Side-chain replacements in a minibinder against an IrrE N-terminal-like domain-containing protein

The target is the IrrE N-terminal-like domain-containing protein of Bifidobacterium magnum.

Target sequence: MRAAYSNVSGLTIATSRHLPNGWCGVYCKATKTILLDERLTYTAKRCTLTHELIHWMRGDDNCDEESERRTRELTALTLIGVEEYAQLEEQYSGNIWRIADELDVIPSIVRDFCTHCANHPEMRCDVWSR

Starting minibinder sequence: MSVEEAVRRIMALLRRAQAESKSLEEQASSFYDLLARAVREVLGPGIELELIFEGEDKLKAVISLDGKLVIFVFDKKTGKSLAVIIAHKSSFN

The predicted pose of the binder on its target:
């Protein structure tokens, strides 16, 4: 059981066995609470926590599609380094599962990183030219 | 019954049970049990109240209902509700 974690800001970070089906995590601004699904792997918990912490830092508590897309983008950029990704892409060429495993992230983070790179040609050229 | 109506009924039962307590110390020391009973009364035995945080000043607990999460925040010393929030799914997953 993980009763809870708290920092000086009053933010609670805890796990729950009873999140609604399909929820990996949640951030609730009104209660200053982040919950993660207790059953997630360590890697998935780390990715989910990063996502919810970004909502916390941004002051989000909405379901706005654009805000969620931006949070996914920031999460990927936080968890994946451009140089490390470039090396892995050279080695594993499009094998998202292997790249995710090497980066210690879930595959959706790699997909979100790739989407960011596709939308920023200047960054994509840097990543792939090397 | 909507999640909002369920929460209203739970909180009404809790407030009544607290008002009937013998002392302020008894209210504070037993409020989690009173909340759990209220949840069971309104929602039946299939919904479990889960303690997610207990600090010096605050206690936080949750129930999962109808695809939503209800978060209760209480002052430990008085047993009073500081917040009751129906949270909706964030984008992650």
């Amino acid at each position: 059981m993980r009763a809870a974690y708290s920092n000086v800001s009053g933010l609670t970070i805890a796990t729950s066995r009873h999140l609604p089906n399909g929820w990996c995590g949640v951030y609730c601004k009104a209660t200053k609470t982040i919950l993660l699904d207790e059953r997630l792997t360590y890697t998935a918990k780390r990715c989910t926590l990063t996502h919810e912490l970004i909502h916390w830092m941004r002051g989000d508590d909405n379901c706005d599609e654009e805000s969620e897309r931006r949070t996914r983008e920031l999460t990927a950029l936080t968890l994946i380094g451009v140089e490390e990704y470039a090396q892995l892409e050279e080695q594993y060429s499009g094998n998202i599962w292997r790249i995710a495993d090497e980066l210690d992230v879930i595959p959706s983070i790699v997909r979100d990183f790739c989407t960011h790179c596709a939308n920023h040609p200047e960054m994509r050229c840097d990543v792939w030219s090397r | 019954m909507s999640v909002e109506e369920a929460v209203r009924r739970i909180m009404a039962l809790l407030r009544r049970a607290q008002a009937e307590s013998k002392s302020l110390e008894e209210q504070a020391s037993s409020f989690y049990d009173l909340l759990a009973r209220a949840v069971r009364e309104v929602l039946g035995p299939g919904i479990e109240l889960e303690l997610i945080f207990e600090g010096e000043d605050k206690l936080k607990a949750v129930i999962s209902l109808d695809g939503k999460l209800v978060i209760f925040v209480f002052d430990k010393k008085t047993g009073k509700s500081l917040a009751v929030i129906i949270a909706h799914k964030s984008s992650f997953n």

Every structure and effect described here comes from computational prediction rather than measurement.

The first variant changes Phe53 to Asn and Asn93 to Ser in the starting binder, which serves as the baseline. Phe53 lies against target Ala4, Ser6 and Thr12, while Asn93 touches target Cys24 and hydrogen-bonds to the Gly22 backbone. For the binder carrying both replacements, predicted association is disfavored relative to the baseline. Asn53 retains only Thr12 and Ser93 has no lasting contact, so either loss could be responsible.

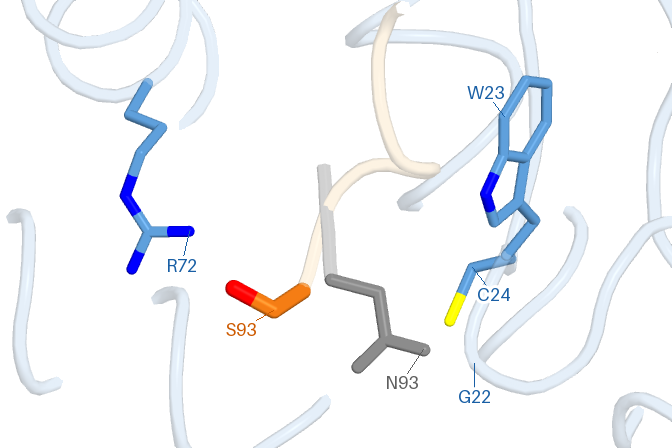
Binder Asn93 to Ser near target Gly22 and Cys24, with the old side chain gray, the new one orange and target residues blue. Throughout, dashed lines are the polar contacts of just the one model drawn; the text counts only contacts that most of the models share.

Glu56 to Asn and Ser90 to Asp alter binder loops. Glu56 has no regular partner on the target, whereas Ser90 hydrogen-bonds to target Glu52. When the pair is introduced, the predicted complex is far weaker. No reliable binding arrangement emerges, but an aspartate beside Glu52 could plausibly turn a hydrogen bond into charge repulsion.

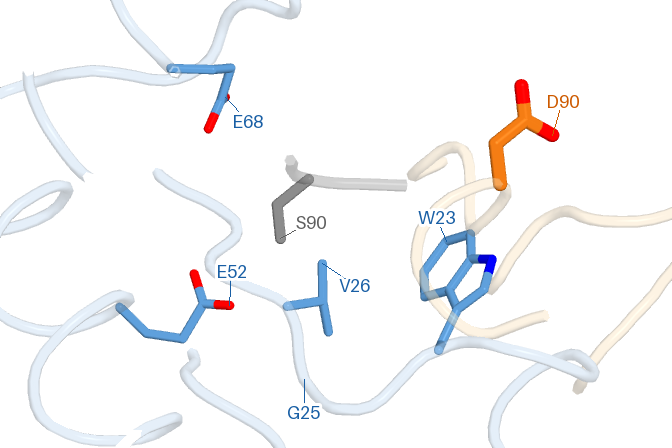
Binder Ser90 to Asp, overlaid on the baseline pose near target Glu52 and Glu68.

The next variant combines Leu69 to Glu with Asn93 to Ser. Leu69, on the binder's third strand, rests on target Leu19, Pro20 and Trp23. For this binder, the combination is predicted to hinder binding severely, and its position on the target becomes uncertain. Burying a carboxylate in a hydrophobic patch is a likely cost, although the replacement of Asn93 may contribute.

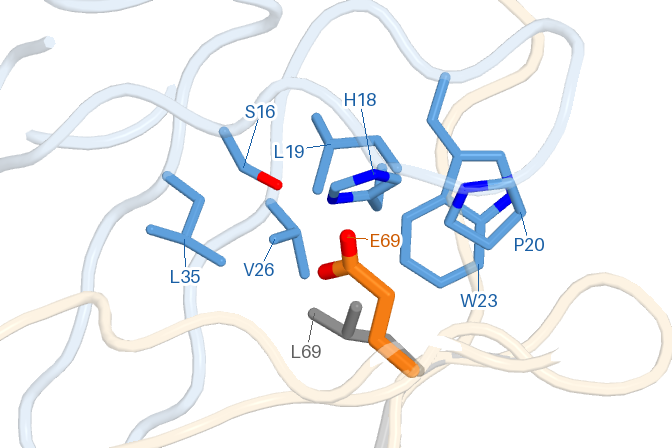
Binder Leu69 to Glu, overlaid on the baseline pose near target Leu19, Pro20 and Trp23.

Binder Lys68 to Gly is paired with Lys89 to Asp. Lys68 only grazes target Pro20 and Trp23, while Lys89 lies against that tryptophan. Judged against the baseline, this variant's modelled hold is far looser. Its contacts cannot be assigned with confidence. Glycine may destabilize the third strand, and aspartate lacks the long, positively charged side chain that suits an aromatic face.

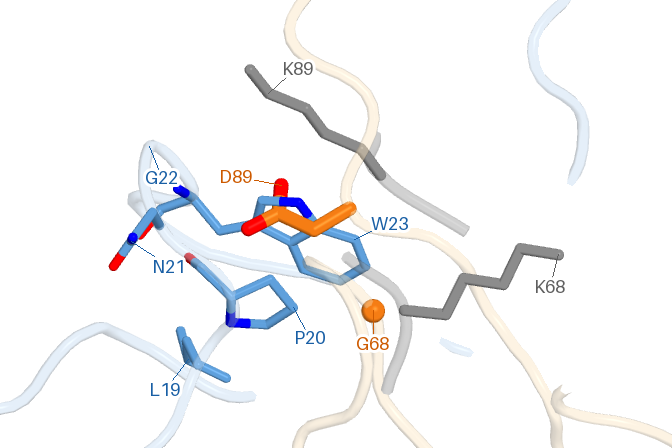
Binder Lys68 to Gly and Lys89 to Asp, overlaid on the baseline pose near target Pro20 and Trp23.

Glu50 to Leu and Lys60 to Arg affect the binder's first and second strands. Glu50 hydrogen-bonds to target Ser16, His18 and the Arg17 backbone, and Lys60 to target Thr12, Thr33 and the backbone of Thr31 and Lys32. In this model, the replacements appear to leave the design far worse at binding, with no dependable placement. Leucine cannot form the glutamate's hydrogen bonds, and arginine, despite keeping the charge, may not fit a site arranged around lysine's compact amino group.

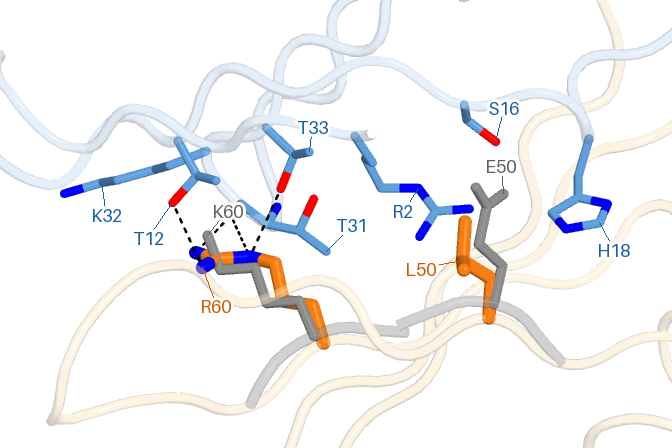
Binder Glu50 to Leu and Lys60 to Arg, with target Thr12, Ser16, His18 and Thr33.

Another variant makes Ser64 to Asn and Leu69 to Asp. Binder Ser64 hydrogen-bonds to the target's His18 backbone and touches Pro20, part of the patch under Leu69. This variant behaves in the prediction as a severely compromised binder. Its docking is unresolved, but the parallel with glutamate at position 69 suggests that the patch disfavors negative charge.

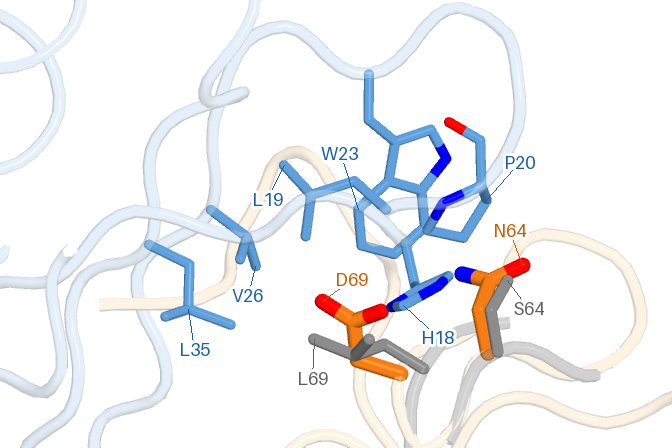
Binder Ser64 to Asn and Leu69 to Asp, overlaid on the baseline pose near target His18, Pro20 and Trp23.

Binder Glu50 to Ile revisits the partner of target Ser16 and His18, alongside His88 to Trp at a loop position that brushes target Trp23, Val26 and Cys63. For the binder carrying these, computed association is strongly disfavored relative to the baseline. There is no trustworthy arrangement to inspect. Isoleucine, like leucine, would forfeit the hydrogen bonds of Glu50, though the bulky tryptophan could also interfere.

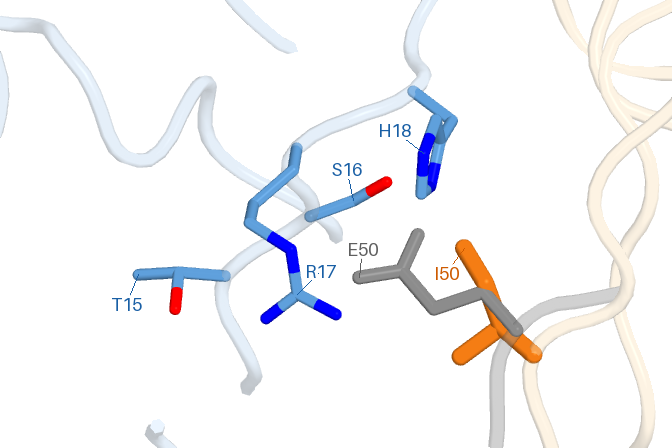
Binder Glu50 to Ile, overlaid on the baseline pose near target Ser16, Arg17 and His18.

Lys68 to Gln and Val73 to Ile both fall on the binder's third strand, where Lys68 skims target Pro20 and Trp23 and Val73 meets target Thr31. When they are introduced, the modelled complex is much weaker, so the starting design remains the baseline. Gln68 still grazes Pro20 and Ile73 still meets Thr31. Elsewhere, binder Glu50 loses its hydrogen bond to target His18, and binder Ala87 takes over from Ile85 against target Cys28. The binder may have shifted, but these modest changes do not readily explain so large an effect.

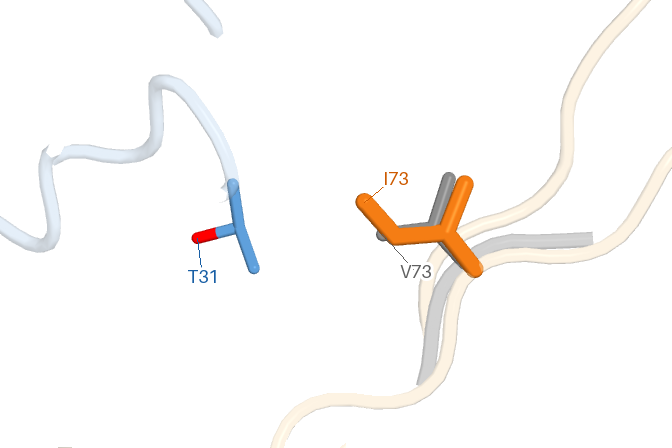
Binder Val73 to Ile beside target Thr31.

On the binder's first strand, Ile52 to Val accompanies Phe53 to Tyr. Ile52 contacts target Leu35, and Phe53 covers target Ala4, Ser6 and Thr12. For this binder, the pair is predicted to help binding, and both replacements enter the baseline. Val52 keeps Leu35, Tyr53 rests on Thr12, and binder Glu50 gains a hydrogen bond to the target's His18 backbone, while binder Ser64, Ser91 and Asn93 lose hydrogen bonds. The first strand may sit better at the expense of other contacts, although neither replacement can be credited alone.

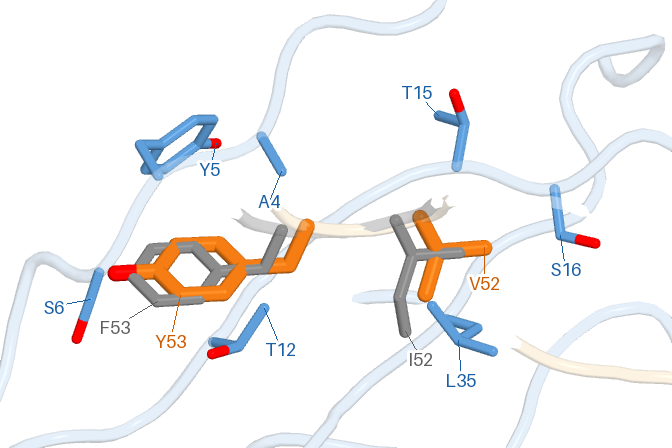
Binder Ile52 to Val and Phe53 to Tyr, with target Ala4, Ser6, Thr12 and Leu35.

Ala83 to Val and Ile85 to Met change the binder's fourth strand. Ala83 scarcely reaches target Thr31, whereas Ile85 lies on Cys28, Ala30 and Thr31. Judged against the baseline, the variant's predicted hold is firmer, and both replacements are carried forward. Neither new side chain keeps a stable target contact. Instead, binder Val84 now meets target Cys28 and Thr31, and binder Ile86 meets target Trp23. Because neighboring side chains point to opposite faces of a strand, this suggests that the strand has rearranged to present different hydrophobic residues.

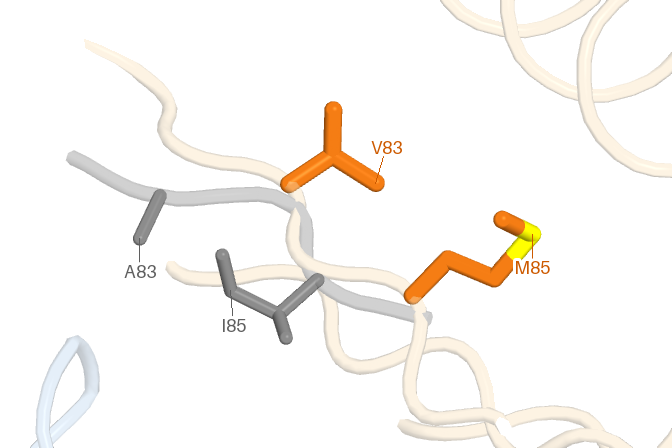
Binder Ala83 to Val and Ile85 to Met, with the earlier binder overlaid on the new pose and no target residue close enough to draw.

Ser29 to Arg, in the binder's second helix, is tried with Ser81 to Thr, in its fourth strand. Neither serine consistently touches the target. In this model, the replacements appear to leave the design no better or worse at binding, and they are not retained. The new residues also stay off the interface, which probably explains the result.

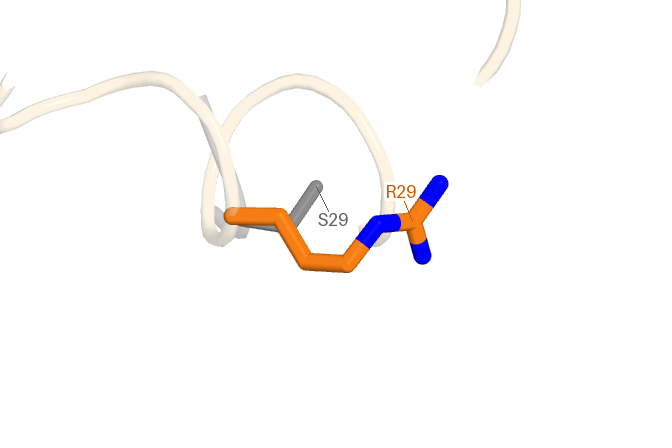
Binder Ser29 to Arg, with no target residue close enough to draw.

Binder Val52 to Ile restores the original residue against target Leu35, while Leu82 to Glu alters a marginal contact with target Ala30 and Thr31. The variant is predicted to behave much like the baseline, which is kept. Ile52 and Glu82 preserve those contacts, and binder Val84 adds target Ala30. Position 52 seems to accept either branched side chain, and the charge at 82 is perhaps tolerated because it stays at the rim.

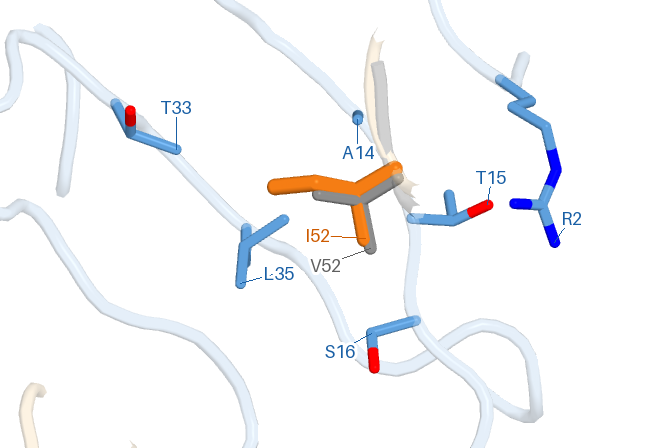
Binder Val52 to Ile, with target Ala14, Thr33 and Leu35.

Ile86 to Leu is combined with Phe92 to Leu. Binder Ile86 spans target Trp23, Val26 and Cys28, and Phe92, in the binder's tail, nestles among target Cys47, Thr48, His51, Ile106 and Ile109. For the binder carrying both leucines, predicted association is on par with the baseline, and neither is adopted. Leu86 keeps only Cys28, and Leu92 keeps all but Ile109. Hydrophobic character may matter more here than exact shape.

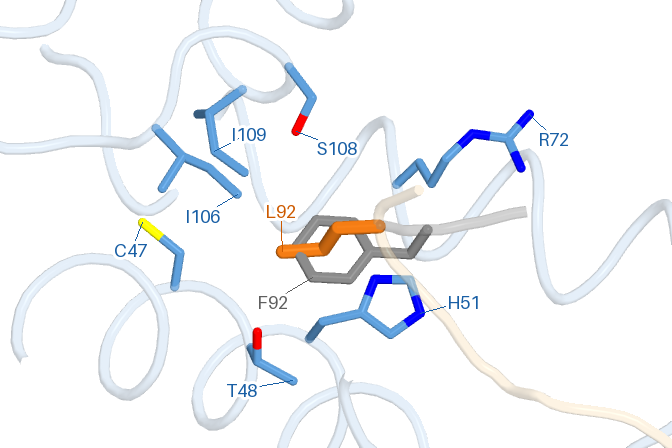
Binder Phe92 to Leu among target Cys47, Thr48, His51, Ile106 and Ile109.

Leu69 to Ala shortens the binder residue covering target Leu19, Pro20 and Trp23, and Val84 to Ser changes the one on target Cys28 and Thr31. When these are introduced, the computed complex is about as tight as before, and the baseline stands. Ala69 still touches Pro20 and Trp23, while Ser84 makes only glancing contacts. Binder Val62 and Ile71 gain packing on target Leu35, and Ile71 also on Thr33, which may compensate. The earlier acidic replacements at position 69 thus probably suffer more from charge than from lost bulk, though they belong to a different baseline.

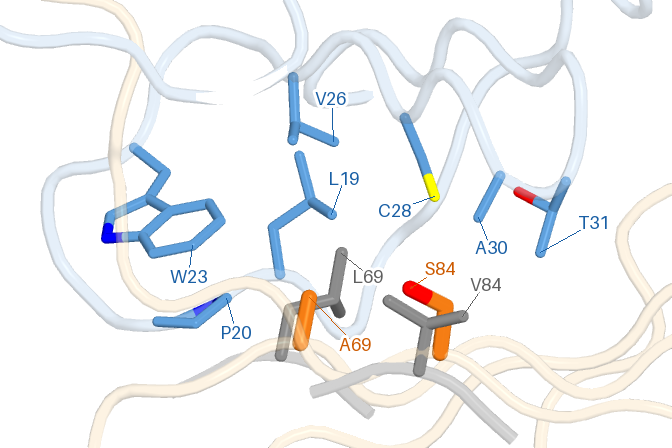
Binder Leu69 to Ala and Val84 to Ser, with target Pro20, Trp23, Cys28 and Thr31.

Ser64 to Met and His88 to Met replace binder residues that now only skim the target, the former from His18 to Pro20 and the latter at Trp23. For this binder, the pair is expected to hinder binding and is dropped. Met64 settles against target His18 and Pro20, and Met88 reaches target Cys63. Packing increases, so the contacts leave the decline unexplained.

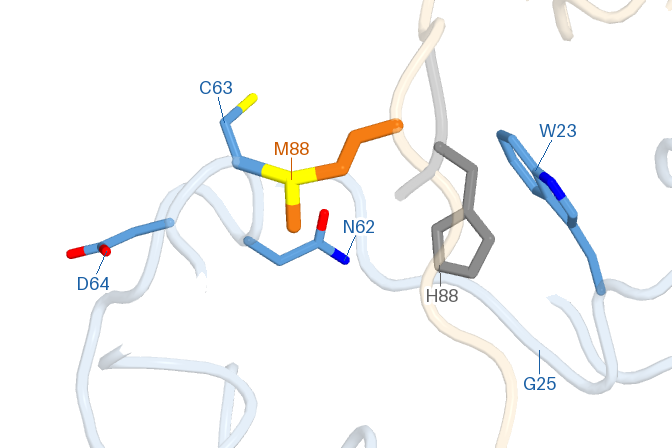
Binder His88 to Met near target Trp23 and Cys63.

Glu48 to Thr comes with Ile71 to Met. Binder Glu48, in a loop, hydrogen-bonds to target His18, and Ile71, on the third strand, contacts target Cys28 and Thr31. Judged against the baseline, the modelled hold is neither firmer nor looser, and the pair is not kept. Thr48 touches His18 without the bond, and Met71 lies on target Thr31, Thr33 and Leu35. Binder Glu50 loses a hydrogen bond to His18, and Lys60 loses its packing on target Thr12 and its bond to the Lys32 backbone. Methionine's longer reach may offset these losses.

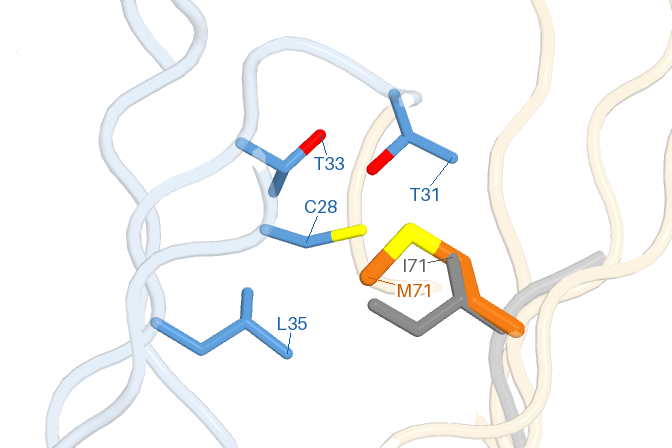
Binder Ile71 to Met, with target Cys28, Thr31, Thr33 and Leu35.

Binder Glu48 to Arg reverses the charge beside target His18, and Phe92 to Tyr adds a hydroxyl to the ring lying among target Cys47, Thr48, His51, Ile106 and Ile109. In this model, the replacements appear to leave binding essentially unchanged, and the baseline is kept. Arg48 touches His18 without hydrogen bonding, again suggesting that this bond is dispensable. Tyr92 trades Cys47 and Thr48 for target Arg72 and Ser108 and hydrogen-bonds to His51, apparently an even exchange.

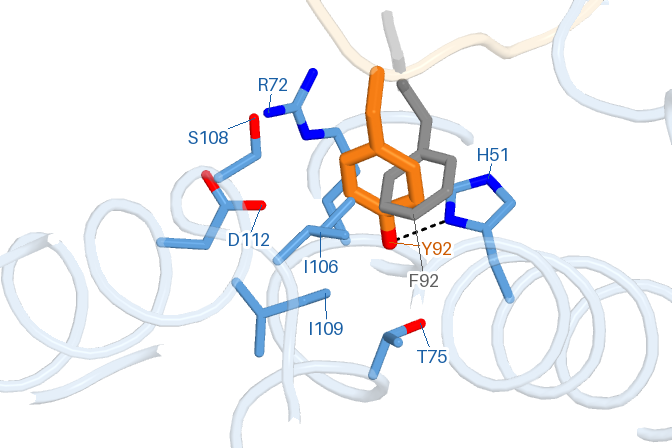
Binder Phe92 to Tyr, with target His51, Arg72, Ile106, Ser108 and Ile109.

The best design overall carries Ile52 to Val, Phe53 to Tyr, Ala83 to Val and Ile85 to Met. It is predicted to bind far better than the starting design, through a confidently modelled interface in which binder Tyr53 covers target Ala4, Ser6 and Thr12, and binder Glu50 forms a salt bridge with target Arg2.

Final sequence: MSVEEAVRRIMALLRRAQAESKSLEEQASSFYDLLARAVREVLGPGIELELVYEGEDKLKAVISLDGKLVIFVFDKKTGKSLVVMIAHKSSFN

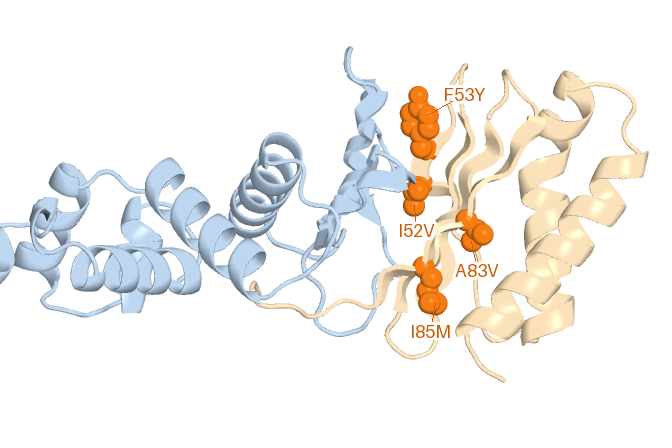
The final complex, with the target pale blue, the binder pale orange and side chains that differ from the start as orange spheres.

The predictions favor a binder whose strands combine specific polar contacts with adaptable hydrophobic packing, although paired replacements make each positional preference an inference. The polar contacts call for glutamate at binder position 50, facing target Arg2, Ser16 and His18, and lysine at 60, facing target Thr12 and Thr31 to Thr33. Nearby, valine or isoleucine at 52 suits target Leu35, and an aromatic ring at 53 suits the surface around target Thr12. Nonpolar residues at binder positions 69, 71, 73, 84 and 86 cover the target from Leu19 to Thr31, with some latitude at 69, 71, 84 and 86, while phenylalanine, leucine or tyrosine at 92 occupies the site by target His51.

The predictions disfavor variants with acidic residues at binder positions 69, 89 or 90, hydrophobic residues at 50, asparagine at 53, or methionines at both 64 and 88. They also favor leaving Lys60, Lys68 and Val73 in place, since even conservative replacements there accompany large predicted losses.